A minibinder against a Burkholderiaceae phage protein

The binder covers a surface built from helices, strands and loops on a phage protein from Burkholderiaceae, where exposed aromatic side chains lie among charged ones. The binder is a helical chain of 94 residues, and its third helix supplies most of the starting contacts.

Target sequence: MSLTSLQAEHVAKVYPECRAEMTGYLKGSAQVVIYRQDECGDDVPPYAIRVEGTDFWIDCCATPEDARKRAEMLGLMVLKVQG

Starting binder: MSPEESLELAVRLAAELREAVKRGDERRAERLKAELRELSAYMMAEIKAKNPEAYQRARPPAMMFNWFIENAGSISVKSMERLVRKIVAQMEVQ

This is the structural model for those sequences.
């Protein structure tokens, strides 16, 4: 199956060398963890999404609730929220 | 190019990109995004050639930096600098 419009828009903004990996995770409905990404600037959204068991960063949001919604809109399965 | 020179260039280009976006100068903004993409690709290639483990550690900050290049103006130049410093730190790993 091809990516949804939302998924395709997301992949288009990804670092080019990571686009194939991102596409695979989105198409495969990867399991993700929401975590607090510390040591970023105060204006960087603090709740990040990564693929479970990896360092593969998907996106970040202002609140854990927004991060869950974003992951679900991208077709990902949220396993847990840490921190 | 040295790690310090890469950091200085990245910060300068990020600042120019923010100004171009603020001004609505779309052509300049797109040129600056392309320059920043090339710079991030250069840094990541340098890291990968020296130390695959350092490359893996640099991937999350590189993905964040590139995301905010494409969403220019959403975070401050200071925050962009912090992301680049995470990448540059991996350039300095022996």
């Amino acid at each position: 199956m091809s990516l949804t419009s939302l998924q395709a828009e997301h992949v288009a903004k990804v670092y080019p060398e990571c686009r194939a990996e991102m596409t695979g995770y989105l198409k495969g409905s990867a399991q993700v963890v929401i975590y607090r990404q510390d040591e970023c600037g105060d204006d960087v959204p603090p709740y990040a999404i990564r693929v479970e068991g990896t360092d593969f960063w998907i996106d970040c949001c202002a609140t854990p609730e927004d991060a869950r919604k974003r992951a679900e809109m991208l077709g990902l399965m949220v396993l847990k929220v840490q921190g | 190019m040295s790690p310090e020179e890469s950091l200085e260039l990245a910060v300068r280009l990020a600042a120019e990109l923010r100004e171009a976006v603020k001004r609505g100068d779309e052509r300049r903004a797109e040129r600056l995004k392309a320059e920043l993409r090339e710079l991030s690709a250069y840094m990541m290639a340098e890291i990968k050639a020296k130390n695959p483990e350092a490359y893996q550690r640099a991937r999350p900050p590189a993905m964040m930096f590139n995301w905010f290049i494409e969403n220019a103006g959403s975070i401050s130049v200071k925050s962009m600098e912090r992301l680049v410093r995470k990448i540059v730190a991996q350039m300095e790993v022996q």

All structures and changes in binding described here are predicted, not measured. Each trial alters the baseline, the best design up to that point.

Trial 1. Benchmarked against the baseline, the W67R variant ranks lower for predicted binding. In the binder's third helix, W67 lies against target H10, K13, W57 and D59. Arginine keeps the W57 contact and forms a salt bridge with D59, but leaves H10 and K13 and brings its positive charge near the target's R70. The ion pair apparently cannot make up for that repulsion and the loss of a broad ring. Tryptophan stays.

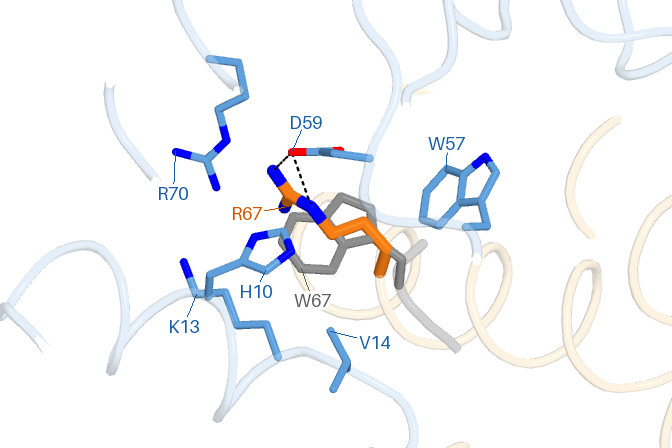
W67R beside target H10, K13, W57, D59 and R70, with the old side chain gray, the new one orange and target residues blue. In every panel, a dashed line is a polar contact in that particular model; the description keeps to bonds found in a majority of the models.

Trial 2. The verdict on N66H is improved predicted binding. Also in the third helix, N66 touches only target Y15, whereas histidine spans V14, Y15 and P16. Its flat ring probably covers this largely nonpolar loop better than a small amide does. Although binder M64 loses touch with target Q37, N66H enters the baseline.

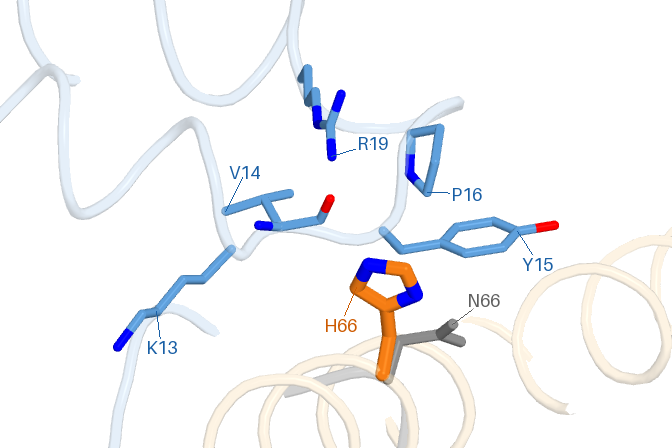
N66H with target V14, Y15 and P16.

Trial 3. Due to H66D, the modelled interaction is severely undermined. Aspartate touches target Y15 and hydrogen-bonds to its backbone, but gives up V14 and P16, and binder N71 loses its hydrogen bond to target K13. A short, charged group, costly to strip of water, seems a poor replacement for the ring. Histidine is retained.

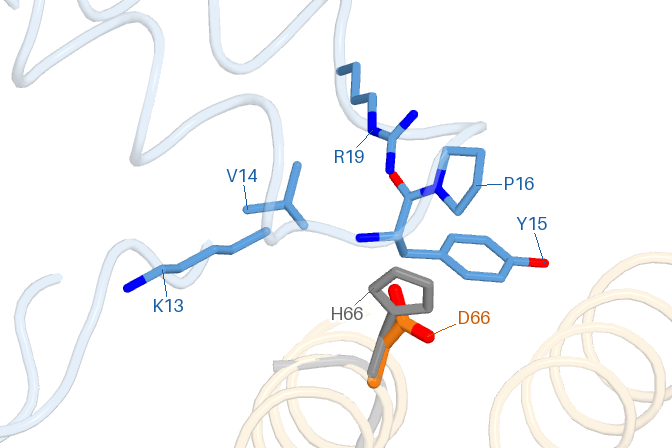
H66D with target V14, Y15 and P16.

Trial 4. The variant combining M63A and E70D ranks far below the baseline for predicted binding. Both substitutions shorten side chains in the third helix. M63 nestles among target C18, F56 and W57, while alanine only grazes W57; E70 rests against target K13, which aspartate hardly reaches. Lost hydrophobic packing is a plausible cause, but the trial cannot divide the cost between the two. Neither is kept.

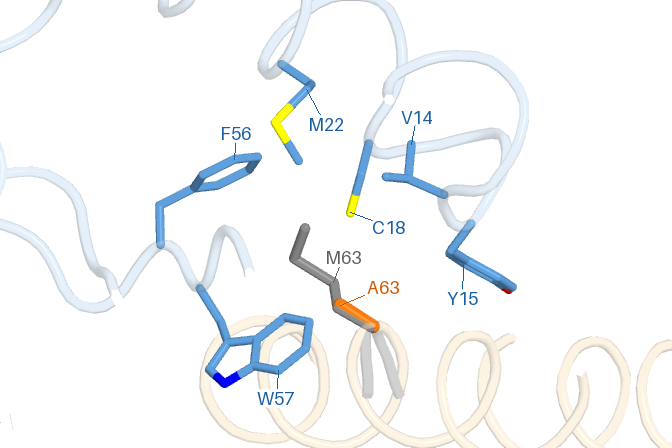
M63A with target C18, F56 and W57.

Trial 5. For M64V, the verdict is greatly reduced predicted binding. Methionine and valine both contact target W57 from the third helix, so the direct contacts explain little. Nearby, binder H66 separates from target P16, and binder W67 from target H10 and K13. Valine, branched close to the backbone and less suited to helices, may shift how this helix sits. Methionine remains.

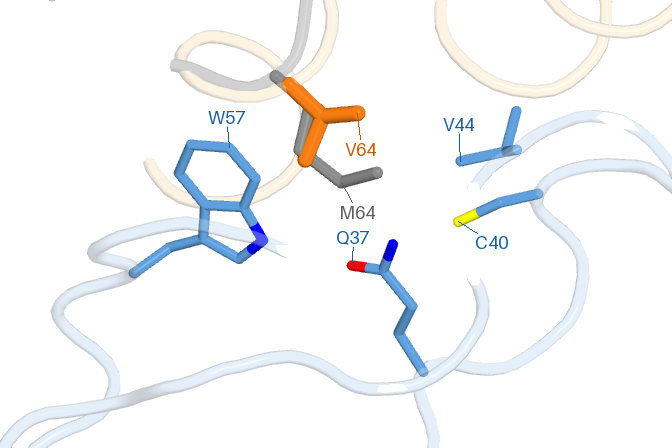
M64V with target Q37, V44 and W57.

Trial 6. With M63V and I75M together, the modelled interaction is much weakened. At binder position 63, valine keeps target C18 and W57 and adds V14, but loses F56. In the loop after the third helix, I75 lies against target D43 and V44, whereas methionine only brushes D43. Binder H66 also loses target V14 and P16. Preserving hydrophobic character appears insufficient, though either substitution could be responsible. Both are discarded.

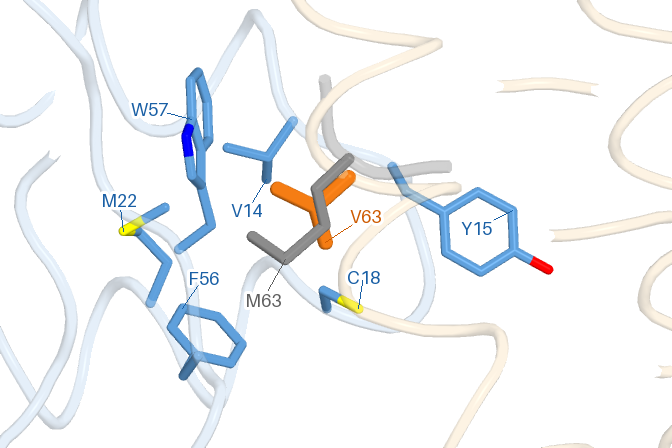
M63V with target V14, C18, F56 and W57.

Trial 7. Compared with the baseline, I75Y ranks much lower for predicted binding. Tyrosine exchanges the isoleucine's contacts with target D43 and V44 for one with P45. Hydrogen bonds from binder N71 to target K13 and from binder K86 to the target E39 backbone also disappear. The large ring may fit poorly where the two loops meet, disturbing contacts on either side. Isoleucine stays.

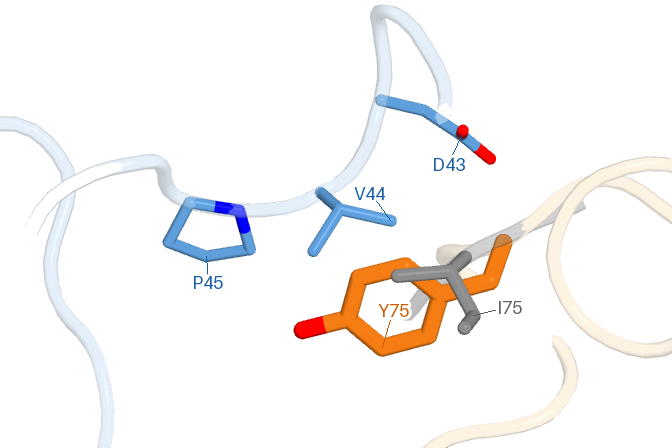
I75Y with target D43, V44 and P45.

Trial 8. The verdict on P60K is stronger predicted binding. In the third helix, P60 simply touches target D55. Lysine instead lies along target W57, hydrogen-bonds to Y35 and forms a salt bridge with E39. Its hydrocarbon stem and charged tip seem well matched to an aromatic patch with an acidic edge, and removing proline may also relax the helix. Binder Y55 and A62 gain contacts with target Y15, while binder W67 leaves target H10 and K13. P60K is carried forward.

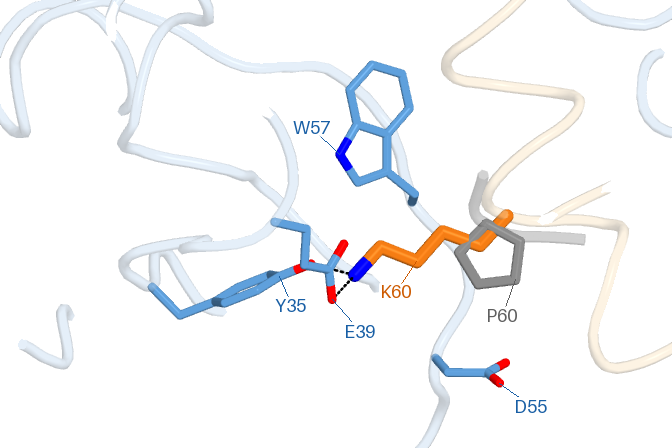
P60K with target Y35, E39, D55 and W57.

Trial 9. Due to E70D, now made alone, the predicted interaction is undermined. Aspartate has the same charge as glutamate but is one methylene shorter, and the contact with target K13 becomes marginal. Reach therefore appears to matter at this position. The baseline keeps glutamate.

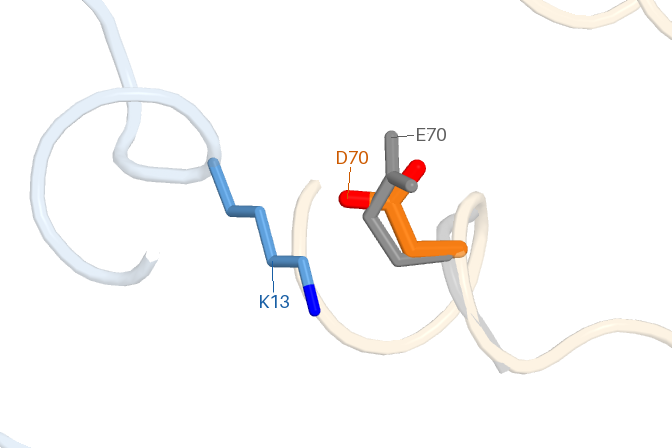
E70D with target K13.

Trial 10. Set against the baseline, K86H ranks lower for predicted binding. From the fourth helix, K86 now forms a salt bridge with target E39; histidine, shorter and mostly uncharged, makes no lasting contact. The bridge from binder K60 to the same glutamate also goes, suggesting that this acidic site is best served by both lysines. K86 is retained.

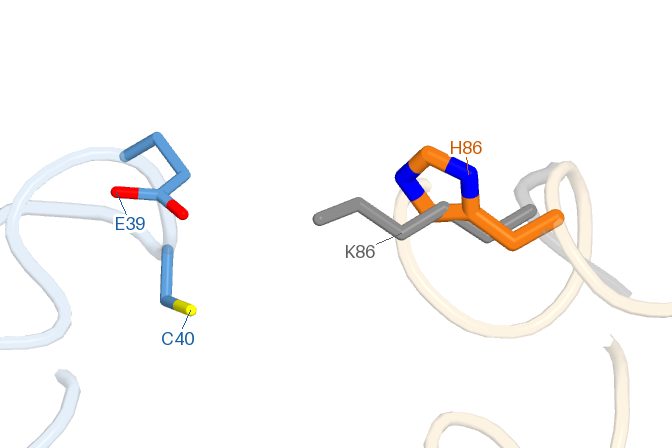
K86H with target E39 and C40.

Trial 11. The verdict on S6A with A14Y is improved predicted binding. Both positions lie in the binder's first helix and have no stable contact with the target before or after. Elsewhere, binder Y55 settles against target Y15 and binder L83 against target C40, while Y55 loses a hydrogen bond to target E17 and binder I75 leaves target V44. An effect through the binder's fold is possible, but the contacts give no clear explanation. The two enter the baseline together, their contributions unresolved.

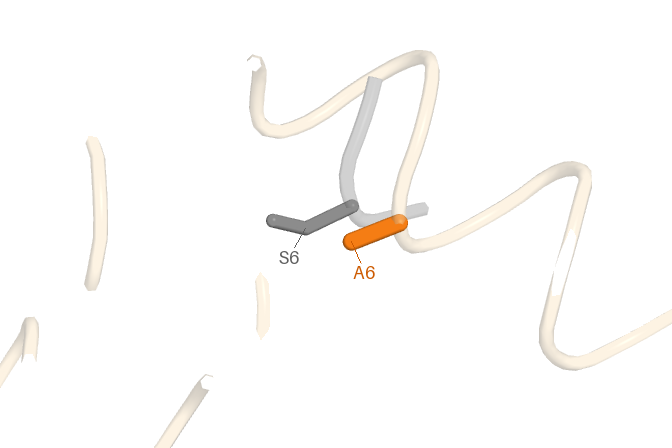
S6A, with no target residue near enough to be drawn.

Trial 12. With M44Q and E70D, the modelled interaction is weakened. In the binder's second helix, glutamine touches target Y15 as methionine does, and this time D70 maintains contact with target K13. However, binder Y55 and M63 both lose their packing against Y15. A polar amide may suit that ring's surroundings less well, but E70D is already unfavorable alone, so M44Q cannot be blamed separately. Neither is adopted.

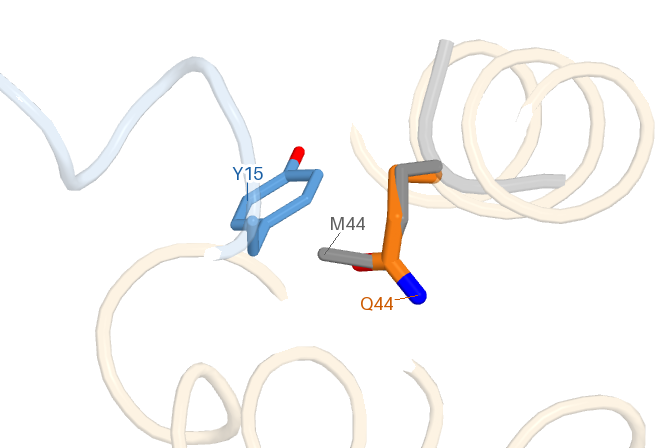
M44Q with target Y15.

Trial 13. The variant carrying E70K and L83I ranks far below the baseline for predicted binding. Lysine still touches target K13, but places a positive charge beside another. In the fourth helix, isoleucine loses the contact that leucine makes with target C40, and binder Y55 and M63 also part from target Y15. Repulsion and poorer packing could each contribute. The baseline stands.

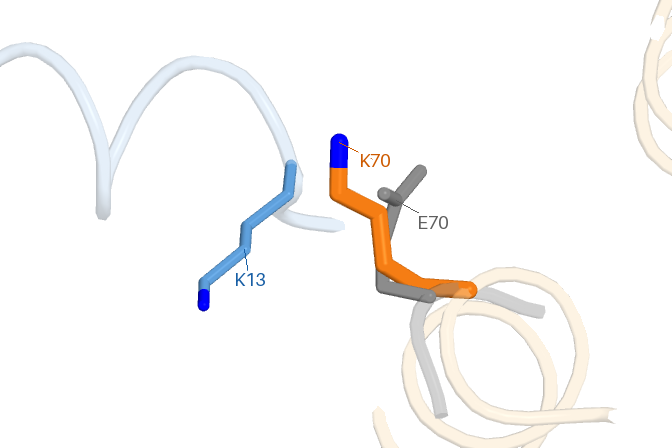
E70K with target K13.

Trial 14. For S79K, the verdict is sharply reduced predicted binding. S79, in the fourth helix, sits against target C40 and hydrogen-bonds to both its backbone and D43. Lysine merely touches D43, forming no salt bridge despite the opposite charge. This close approach to the target's loop seems to call for a small hydroxyl group. Serine stays.

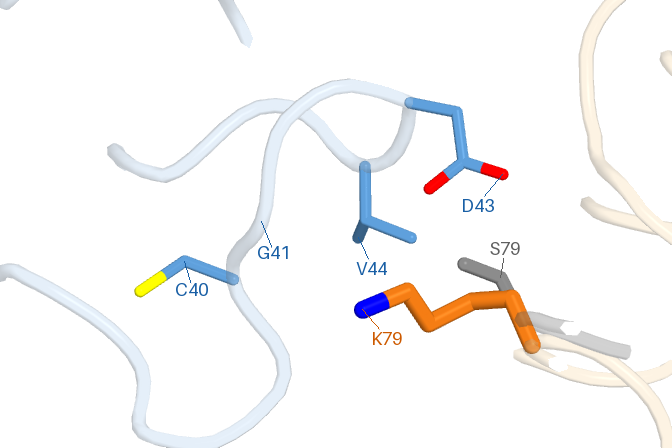
S79K with target C40, G41 and D43.

Trial 15. After H66W, the predicted interaction is essentially undisturbed. Tryptophan extends the histidine's coverage of target V14 and Y15 to K13 and P16. Meanwhile, binder Y55 and M63 lose their contacts with Y15, so the gains may be offset by losses around that ring. Histidine remains in the baseline.

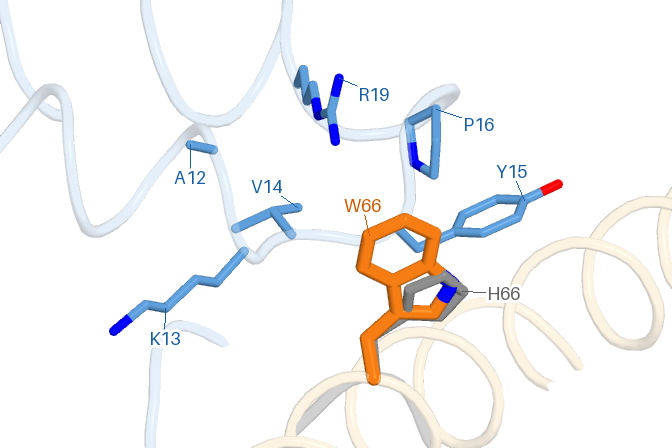
H66W with target K13, V14, Y15 and P16.

Trial 16. Benchmarked against the baseline, S74K ranks about equally for predicted binding. At the end of the third helix, serine and lysine alike only skim target D43. The position is probably too peripheral for the added charge to help, and the substitution is not kept.

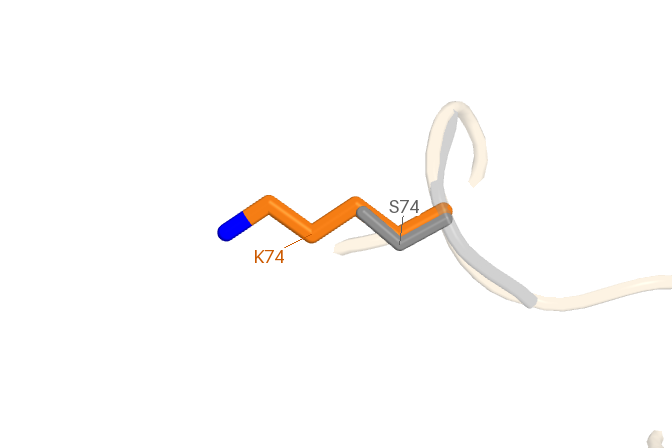
S74K, with no target residue near enough to be drawn.

Trial 17. The verdict on H66Y is little change in predicted binding. Tyrosine retains target V14 and Y15 and adds P16, while binder Y55 no longer stacks against Y15. With histidine, tryptophan and tyrosine faring similarly, an aromatic ring appears more important here than its size. The baseline is unchanged.

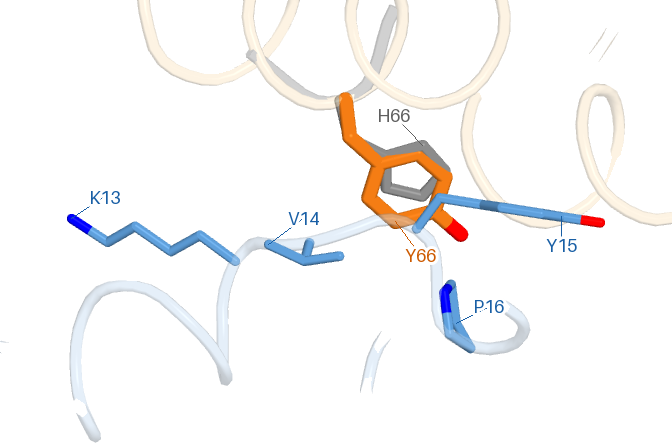
H66Y with target V14, Y15 and P16.

The best design is the baseline from trial 11, carrying S6A, A14Y, P60K and N66H. Its predicted binding is far better than that of the starting design, and its interface is modelled with confidence.

Final binder: MSPEEALELAVRLYAELREAVKRGDERRAERLKAELRELSAYMMAEIKAKNPEAYQRARKPAMMFHWFIENAGSISVKSMERLVRKIVAQMEVQ

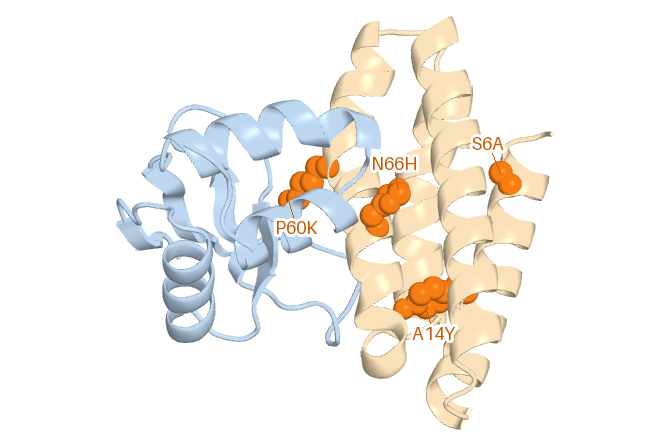
The final complex, with the target pale blue, the binder pale orange and side chains that differ from the start shown as orange spheres.

The predictions favor a binder whose third helix covers the target's exposed aromatic residues. Around target W57, they favor tryptophan at binder position 67, methionine at 64 and, on the evidence of paired substitutions only, methionine at 63. Target V14 and Y15 are best met by an aromatic ring at binder position 66, where histidine suffices.

Around this core, the favored side chains combine suitable chemistry with the right reach: binder lysines at 60 and 86 for target E39, glutamate at 70 for target K13, serine at 79 for target C40 and D43, and isoleucine at 75 beside the same loop. The predictions disfavor aspartate at binder position 66 or 70, valine at 64, tyrosine at 75 and histidine at 86. They also disfavor arginine at 67 and lysine at 79, where a positive charge near an acidic target residue replaces a ring or hydroxyl that appears to fit better.